# Designing a minibinder against a SnoaL-like protein

The target is a SnoaL-like domain-containing protein from Roseobacteraceae.

Target sequence: MLDGSARSIAQDFLDRQGEATISGDVEATLGWCDIPCTLESIEGRAVAKNEAEMRAICVAFIKNLKEKRLTFMVRNCVEAILKDDDTIWAAYETRYVAEGNFRTEDPYVGFVILRRKEDRWKISTMQFAVSSNSPANATLRKWASEQN

Starting binder sequence: SFESYKRMFNVIYNQVIRLAEEPAEEDTPELRKLIRVFARNFIDNALKKIKDKDPKTKEYVASLMEELVPHLEEDVAREMREAIEELRR

All structures here, and all gains, losses and ties in binding, are computed rather than measured.

## 1. Glu30 to Asn

Problem: In a word or two, what is the predicted binding consequence of changing binder Glu30 to Asn?

Solution: Steep decline. Glu30, in helix 2, touches target Asp3 and Ile81, and Asn keeps only Ile81. Removing a negative charge near Asp3 might seem helpful, but the mutant also loses the salt bridge from binder Glu26 to target Lys83 and the contact of binder Met8 with target Ala129. These losses probably outweigh a new contact between binder Leu31 and Ile81. Glu30 stays.

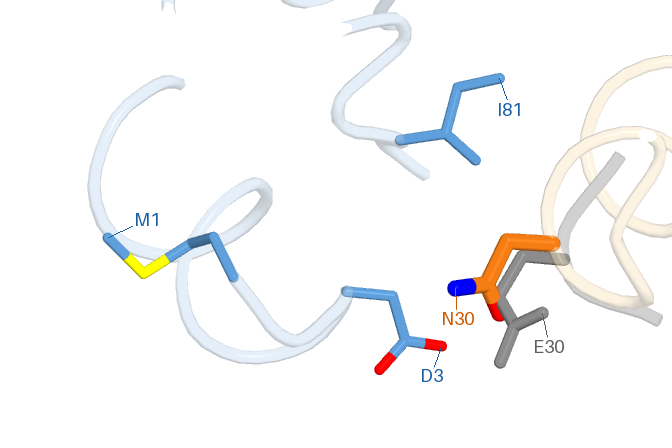
Binder Glu30 (gray) and its replacement Asn (orange) appear with target Met1, Asp3 and Ile81 (blue). Each close-up shows one of several predicted models, with close polar atoms joined by dashes; the text follows the consensus of the predictions, so the two can differ.

## 2. Phe38 to Asp

Problem: Is Phe38 to Asp expected to weaken or strengthen the binder's grip?

Solution: To weaken it greatly. Phe38, in helix 2, lies against target Ala91, Val109, Gly110 and Phe111, a nonpolar patch of strand. With Asp, the binder cannot be placed reliably, plausibly because covering this patch with a charge costs water contacts and offers nothing in return.

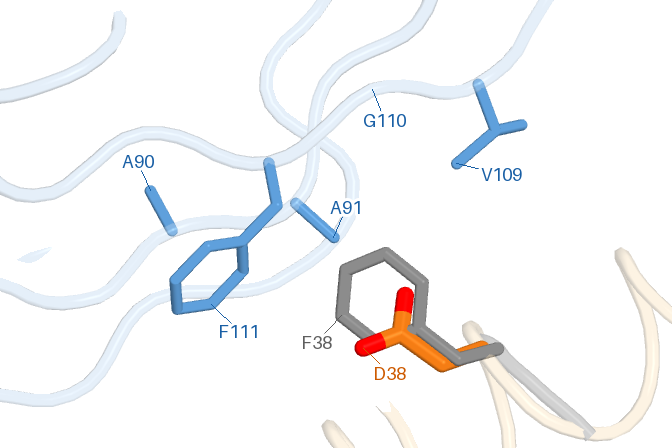
Phe38 to Asp is shown with target Ala91, Val109, Gly110 and Phe111.

## 3. Leu31 to Ala

Problem: Can we order Leu31 to Ala without expecting to lose binding?

Solution: No, predicted binding drops sharply. Leu31, in helix 2, only grazes target Ile81, yet the Ala mutant has no dependable docked position. So slight a contact does not explain the result. Perhaps the leucine supports the binder's own fold.

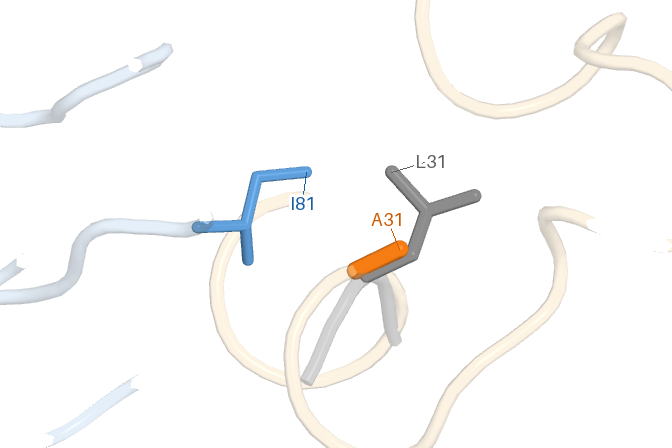
Leu31 to Ala, overlaid on the parent's pose, appears beside target Ile81.

## 4. Phe38 to Leu

Problem: True or false: Phe38 to Leu boosts predicted affinity.

Solution: False; it stays about level. Of the phenylalanine's target partners, Leu retains only Ala91. Binder Arg18 gains target Trp89, while binder Glu30 leaves target Asp3 and binder Val37 leaves target Glu79. A sizeable nonpolar side chain apparently suffices here, even without a ring. With no clear gain, the parent sequence keeps Phe38.

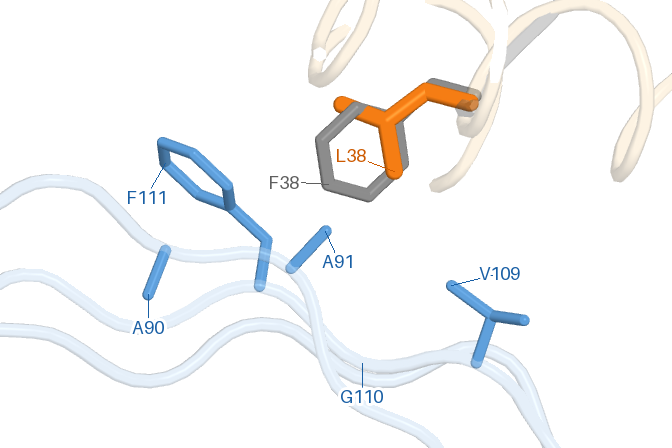
Phe38 to Leu is drawn against target Ala91, Val109, Gly110 and Phe111.

## 5. Glu22 to Phe

Problem: Does Glu22 to Phe disrupt the modelled association with the target?

Solution: Yes, it weakens it. From a binder loop, Glu22 forms a salt bridge with target Lys83 and touches target Trp89. Phe touches both and adds target Ile81, and binder Arg18 also reaches Trp89. The ring cannot pair with a charge, however, and the salt bridge seems worth more than the extra packing. Glu22 stays.

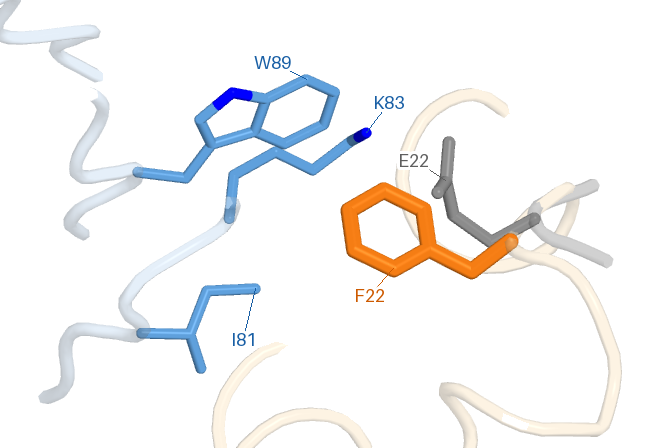
Glu22 to Phe is shown with target Ile81, Lys83 and Trp89.

## 6. Phe38 to His

Problem: Assume Phe38 to His is introduced. Is binding predicted to drop?

Solution: Yes, it is predicted to drop. His holds target Ala91 and Phe111 but gives up Val109 and Gly110. Elsewhere, binder Val11 trades target Ala129 for Glu40 and binder Arg18 gains target Trp89, while binder Glu30 and Val37 each lose some contact. His keeps more of the patch than Leu yet fares worse, which suggests that its polarity is the trouble.

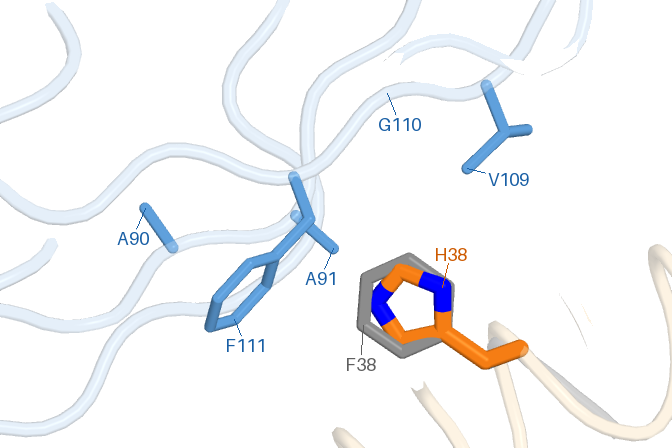
Phe38 to His appears with target Ala91, Val109, Gly110 and Phe111.

## 7. Val11 to Thr

Problem: What is the predicted effect of Val11 to Thr on binding?

Solution: Decline. Val11, in helix 1, rests on target Ala129. Thr does too, but binder Met8 loses its own contact with that alanine. Thr has nearly the shape of Val, with a hydroxyl in place of a methyl, so the site probably prefers nonpolar surface. Val11 stays in the parent sequence.

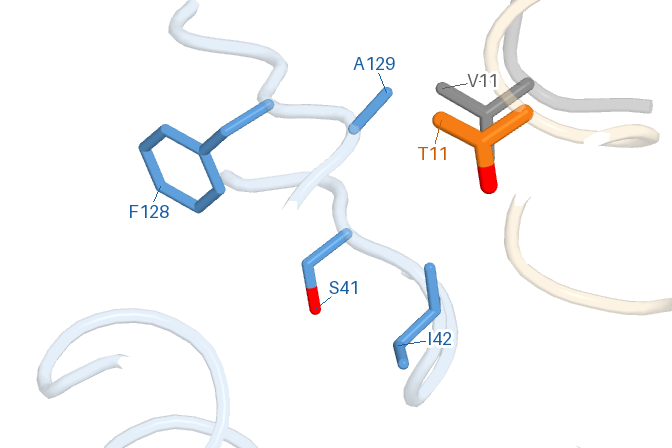
Val11 to Thr is shown with target Ser41, Ile42, Phe128 and Ala129.

## 8. Phe38 to Tyr

Problem: Should we expect Phe38 to Tyr to loosen or tighten the binder's hold?

Solution: To loosen it considerably. Tyr adds only a hydroxyl to the ring that covers target Ala91, Val109, Gly110 and Phe111, yet no trustworthy complex emerges. The patch may have neither room nor a hydrogen-bond partner for that group.

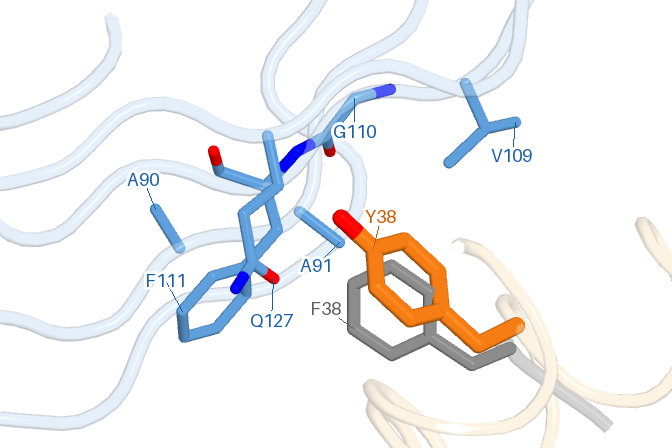
Phe38 to Tyr is drawn with target Ala91, Val109, Gly110, Phe111 and Gln127.

## 9. Leu34 to Tyr

Problem: Going by the predictions, can we order Leu34 to Tyr without worrying about binding?

Solution: No, binding is expected to fall a long way. Leu34, in helix 2, nestles among target Glu79, Ile81, Trp89 and Ala91. With Tyr, the binder's placement becomes uncertain. A large, rigid ring with a polar tip probably fits poorly in this mostly nonpolar space.

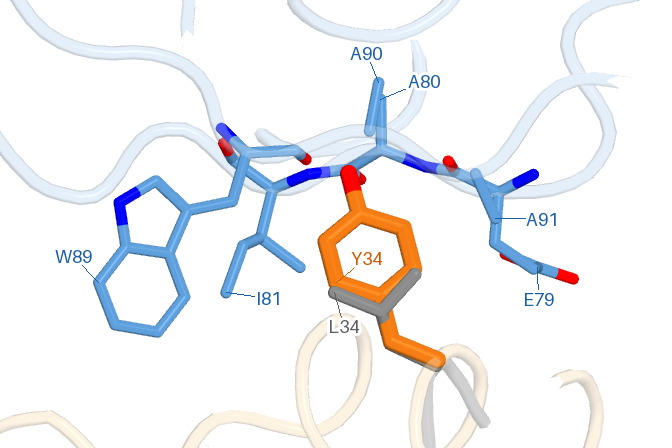
Leu34 to Tyr, overlaid on the parent's pose, appears with target Glu79, Ile81, Trp89 and Ala91.

## 10. Phe38 to Thr

Problem: True or false: Phe38 to Thr raises computed affinity.

Solution: False; it goes down. Thr makes no lasting contact with the target, and the binder shifts. Binder Val11, Arg18 and Glu30 find new partners, but Val11 leaves target Ala129, binder Val37 leaves target Glu79, and binder Glu26 loses its salt bridge to target Lys83. Thr seems too short and polar to stand in for the ring.

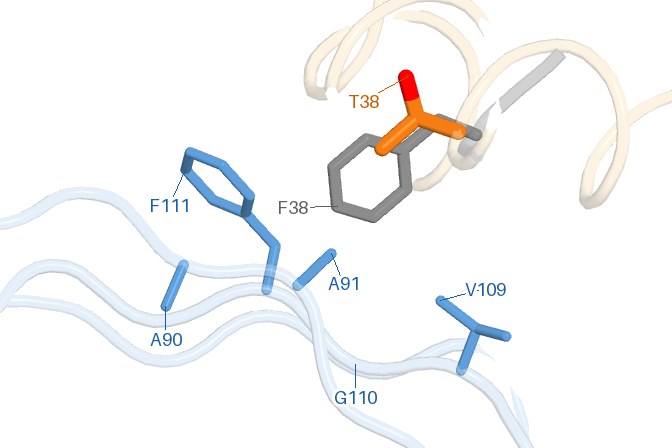
Phe38 to Thr is shown with target Ala91, Val109, Gly110 and Phe111.

## 11. Met8 to Ile

Problem: Is Met8 to Ile predicted to disrupt association?

Solution: Yes, the modelled association suffers. Met8, in helix 1, reaches target Ala129, whereas Ile meets target Ile42 instead. Binder Glu30 also parts from target Asp3. Both side chains are nonpolar, so methionine's length and flexibility may be what suits this spot. Met8 stays.

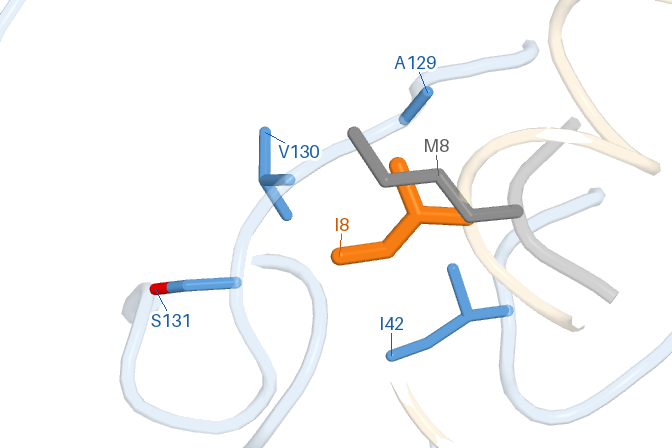
Met8 to Ile appears with target Ile42, Ala129, Val130 and Ser131.

## 12. Arg7 to Ile

Problem: Suppose we introduce Arg7 to Ile. Is binding predicted to fall?

Solution: Yes, and heavily. Arg7, in helix 1, leans on target Ile42. Another isoleucine might seem a natural partner, but the mutant yields no reliable binding arrangement. Arginine's long chain or its charge may matter, though the contacts do not say how.

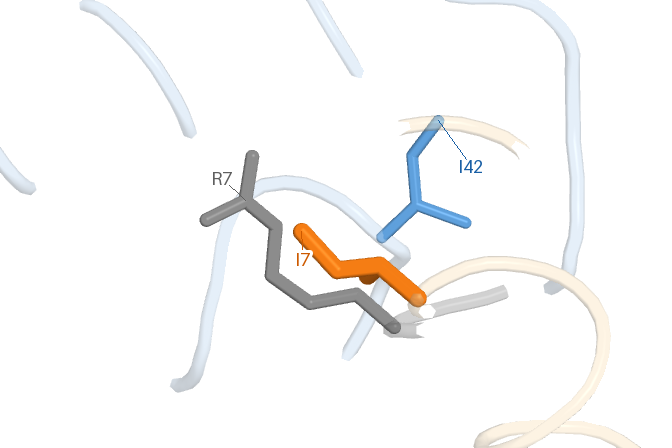
Arg7 to Ile is drawn beside target Ile42.

## 13. Leu34 to Lys

Problem: Briefly, what is the predicted binding consequence of Leu34 to Lys?

Solution: Severe decline. Lys could in principle pair with target Glu79, but the leucine's other target neighbors, Ile81, Trp89 and Ala91, are hydrophobic, and the mutant settles into no convincing pose. Together with the Tyr result, this suggests a site that needs a compact, nonpolar side chain.

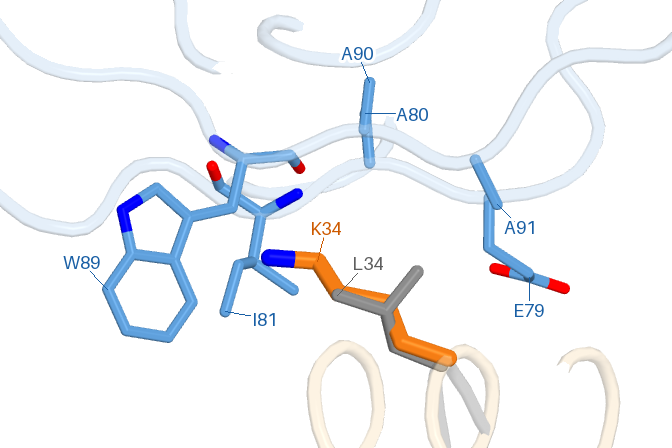
Leu34 to Lys, overlaid on the parent's pose, is shown with target Glu79, Ile81, Trp89 and Ala91.

## 14. Lys33 to Glu

Problem: Does Lys33 to Glu weaken or strengthen the modelled grip?

Solution: It weakens it. Both side chains touch target Glu79 from helix 2, but the replacement turns a positive neighbor of that acid into a negative one. Binder Leu34 also loses target Trp89, and binder Glu30 loses target Asp3. Less favorable charge is a plausible cause, although Lys33 shows no salt bridge. The lysine stays.

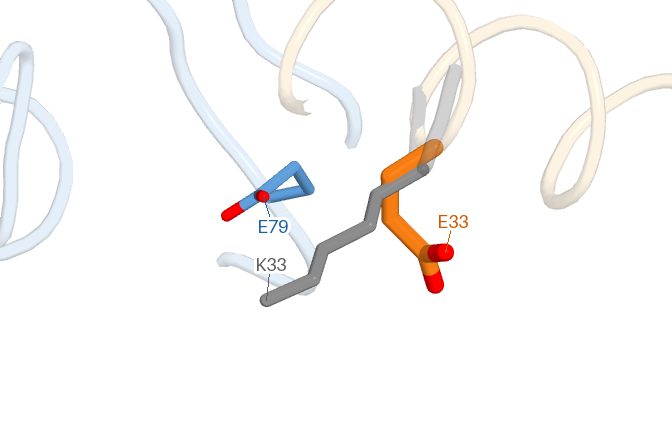
Lys33 to Glu appears next to target Glu79.

## 15. Arg7 to Leu

Problem: Can we order Arg7 to Leu and expect to keep binding?

Solution: No, a large drop is predicted. Leu touches target Ile42 just as Arg does, so the contacts leave the loss unexplained. With both Ile and Leu faring badly, arginine appears to supply something beyond nonpolar contact.

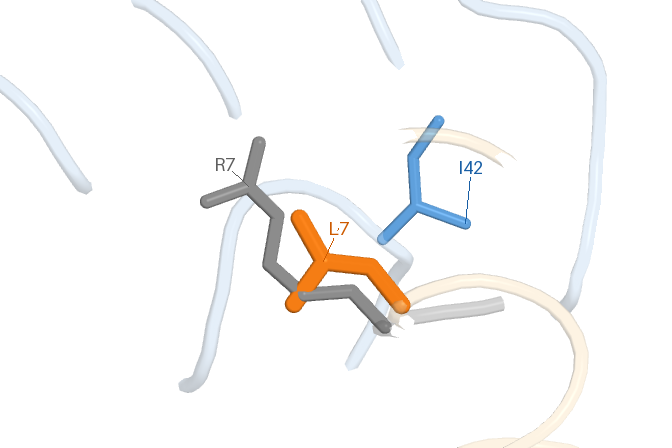
Arg7 to Leu is shown beside target Ile42.

## 16. Arg18 to Phe

Problem: True or false: Arg18 to Phe increases predicted affinity.

Solution: True, it goes up. Arg18, in helix 1, merely brushes target Glu40, Phe111 and Gln127. Phe settles against target Trp89, Phe111 and Ile113, aromatic and aliphatic side chains that probably suit a nonpolar ring better than a charged group. This mutant becomes the parent sequence.

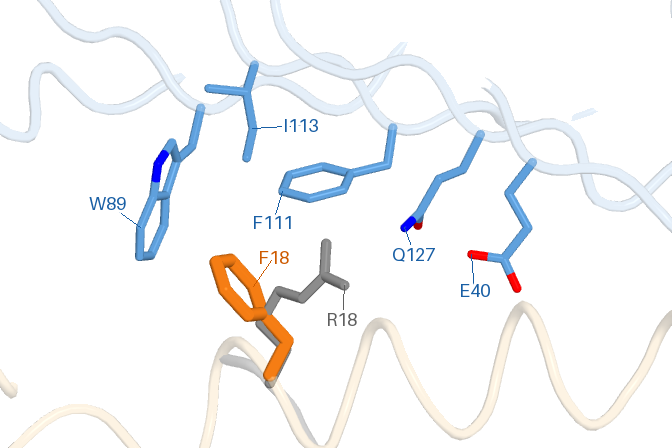
Arg18 to Phe is drawn with target Glu40, Trp89, Phe111, Ile113 and Gln127.

## 17. Val11 to Leu

Problem: Does Val11 to Leu disrupt the modelled association?

Solution: No, it strongly promotes it, compared with the parent sequence carrying Phe18. Val11 touches only target Ala129, while Leu also reaches target Glu40, Ser41 and Gln127. Binder Met8 gains target Val130 and Ser131 as well. The longer side chain probably fills space that Val leaves open, while staying nonpolar, unlike Thr. The replacement is kept.

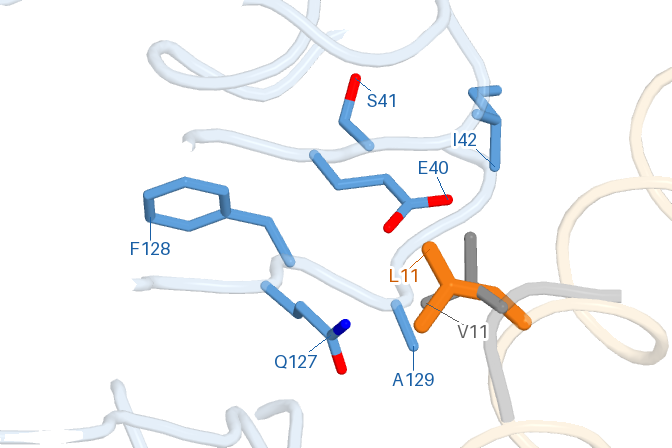
Val11 to Leu appears with target Glu40, Ser41, Ile42, Gln127, Phe128 and Ala129.

## What this target wants from a binder

The best design combines Arg18 to Phe with Val11 to Leu. It is predicted to bind far better than the starting binder, and its interface is modelled with confidence.

Final binder sequence: SFESYKRMFNLIYNQVIFLAEEPAEEDTPELRKLIRVFARNFIDNALKKIKDKDPKTKEYVASLMEELVPHLEEDVAREMREAIEELRR

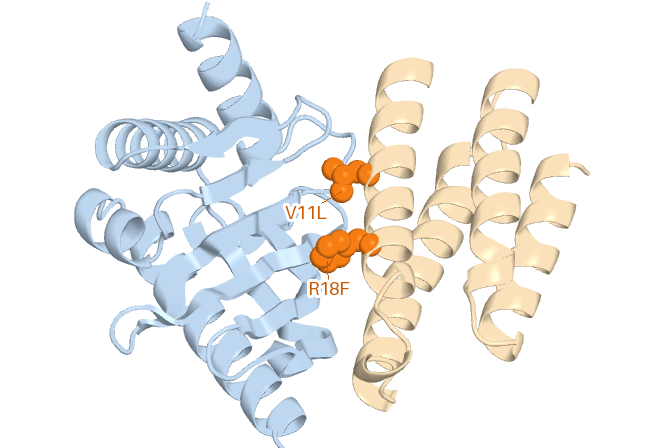
The final complex shows the target in pale blue, the binder in pale orange and the changed side chains as orange spheres.

In binder helix 1, the predictions favor nonpolar side chains with enough reach: Met8 along target Ala129 to Ser131, Leu11 between target Glu40 and Ala129, and Phe18 against target Trp89 and Phe111. Binder Ile12 and Leu19 add packing and binder Gln15 hydrogen-bonds to target Gln127, though these positions are untested.

In helix 2, they favor Leu34 beside target Ile81, Trp89 and Ala91, and Phe38 on the neighboring nonpolar patch, where Leu does about as well. Binder Val37 and Asn41, also untested, extend this surface.

Around these contacts, they favor keeping the binder's charges: Glu22 and Glu26 paired with target Lys83, and Lys33 near target Glu79. Binder Arg7, Glu30 and Leu31 are also best retained, for less evident reasons.

What the predictions advise against in the binder is polar or charged groups at positions 34 and 38, Thr at 11, Ile at 8, charge reversal at 33, and trading the charges at 7 and 22 for hydrophobic bulk. Added nonpolar surface pays off here where the existing side chain makes little use of the target surface within reach.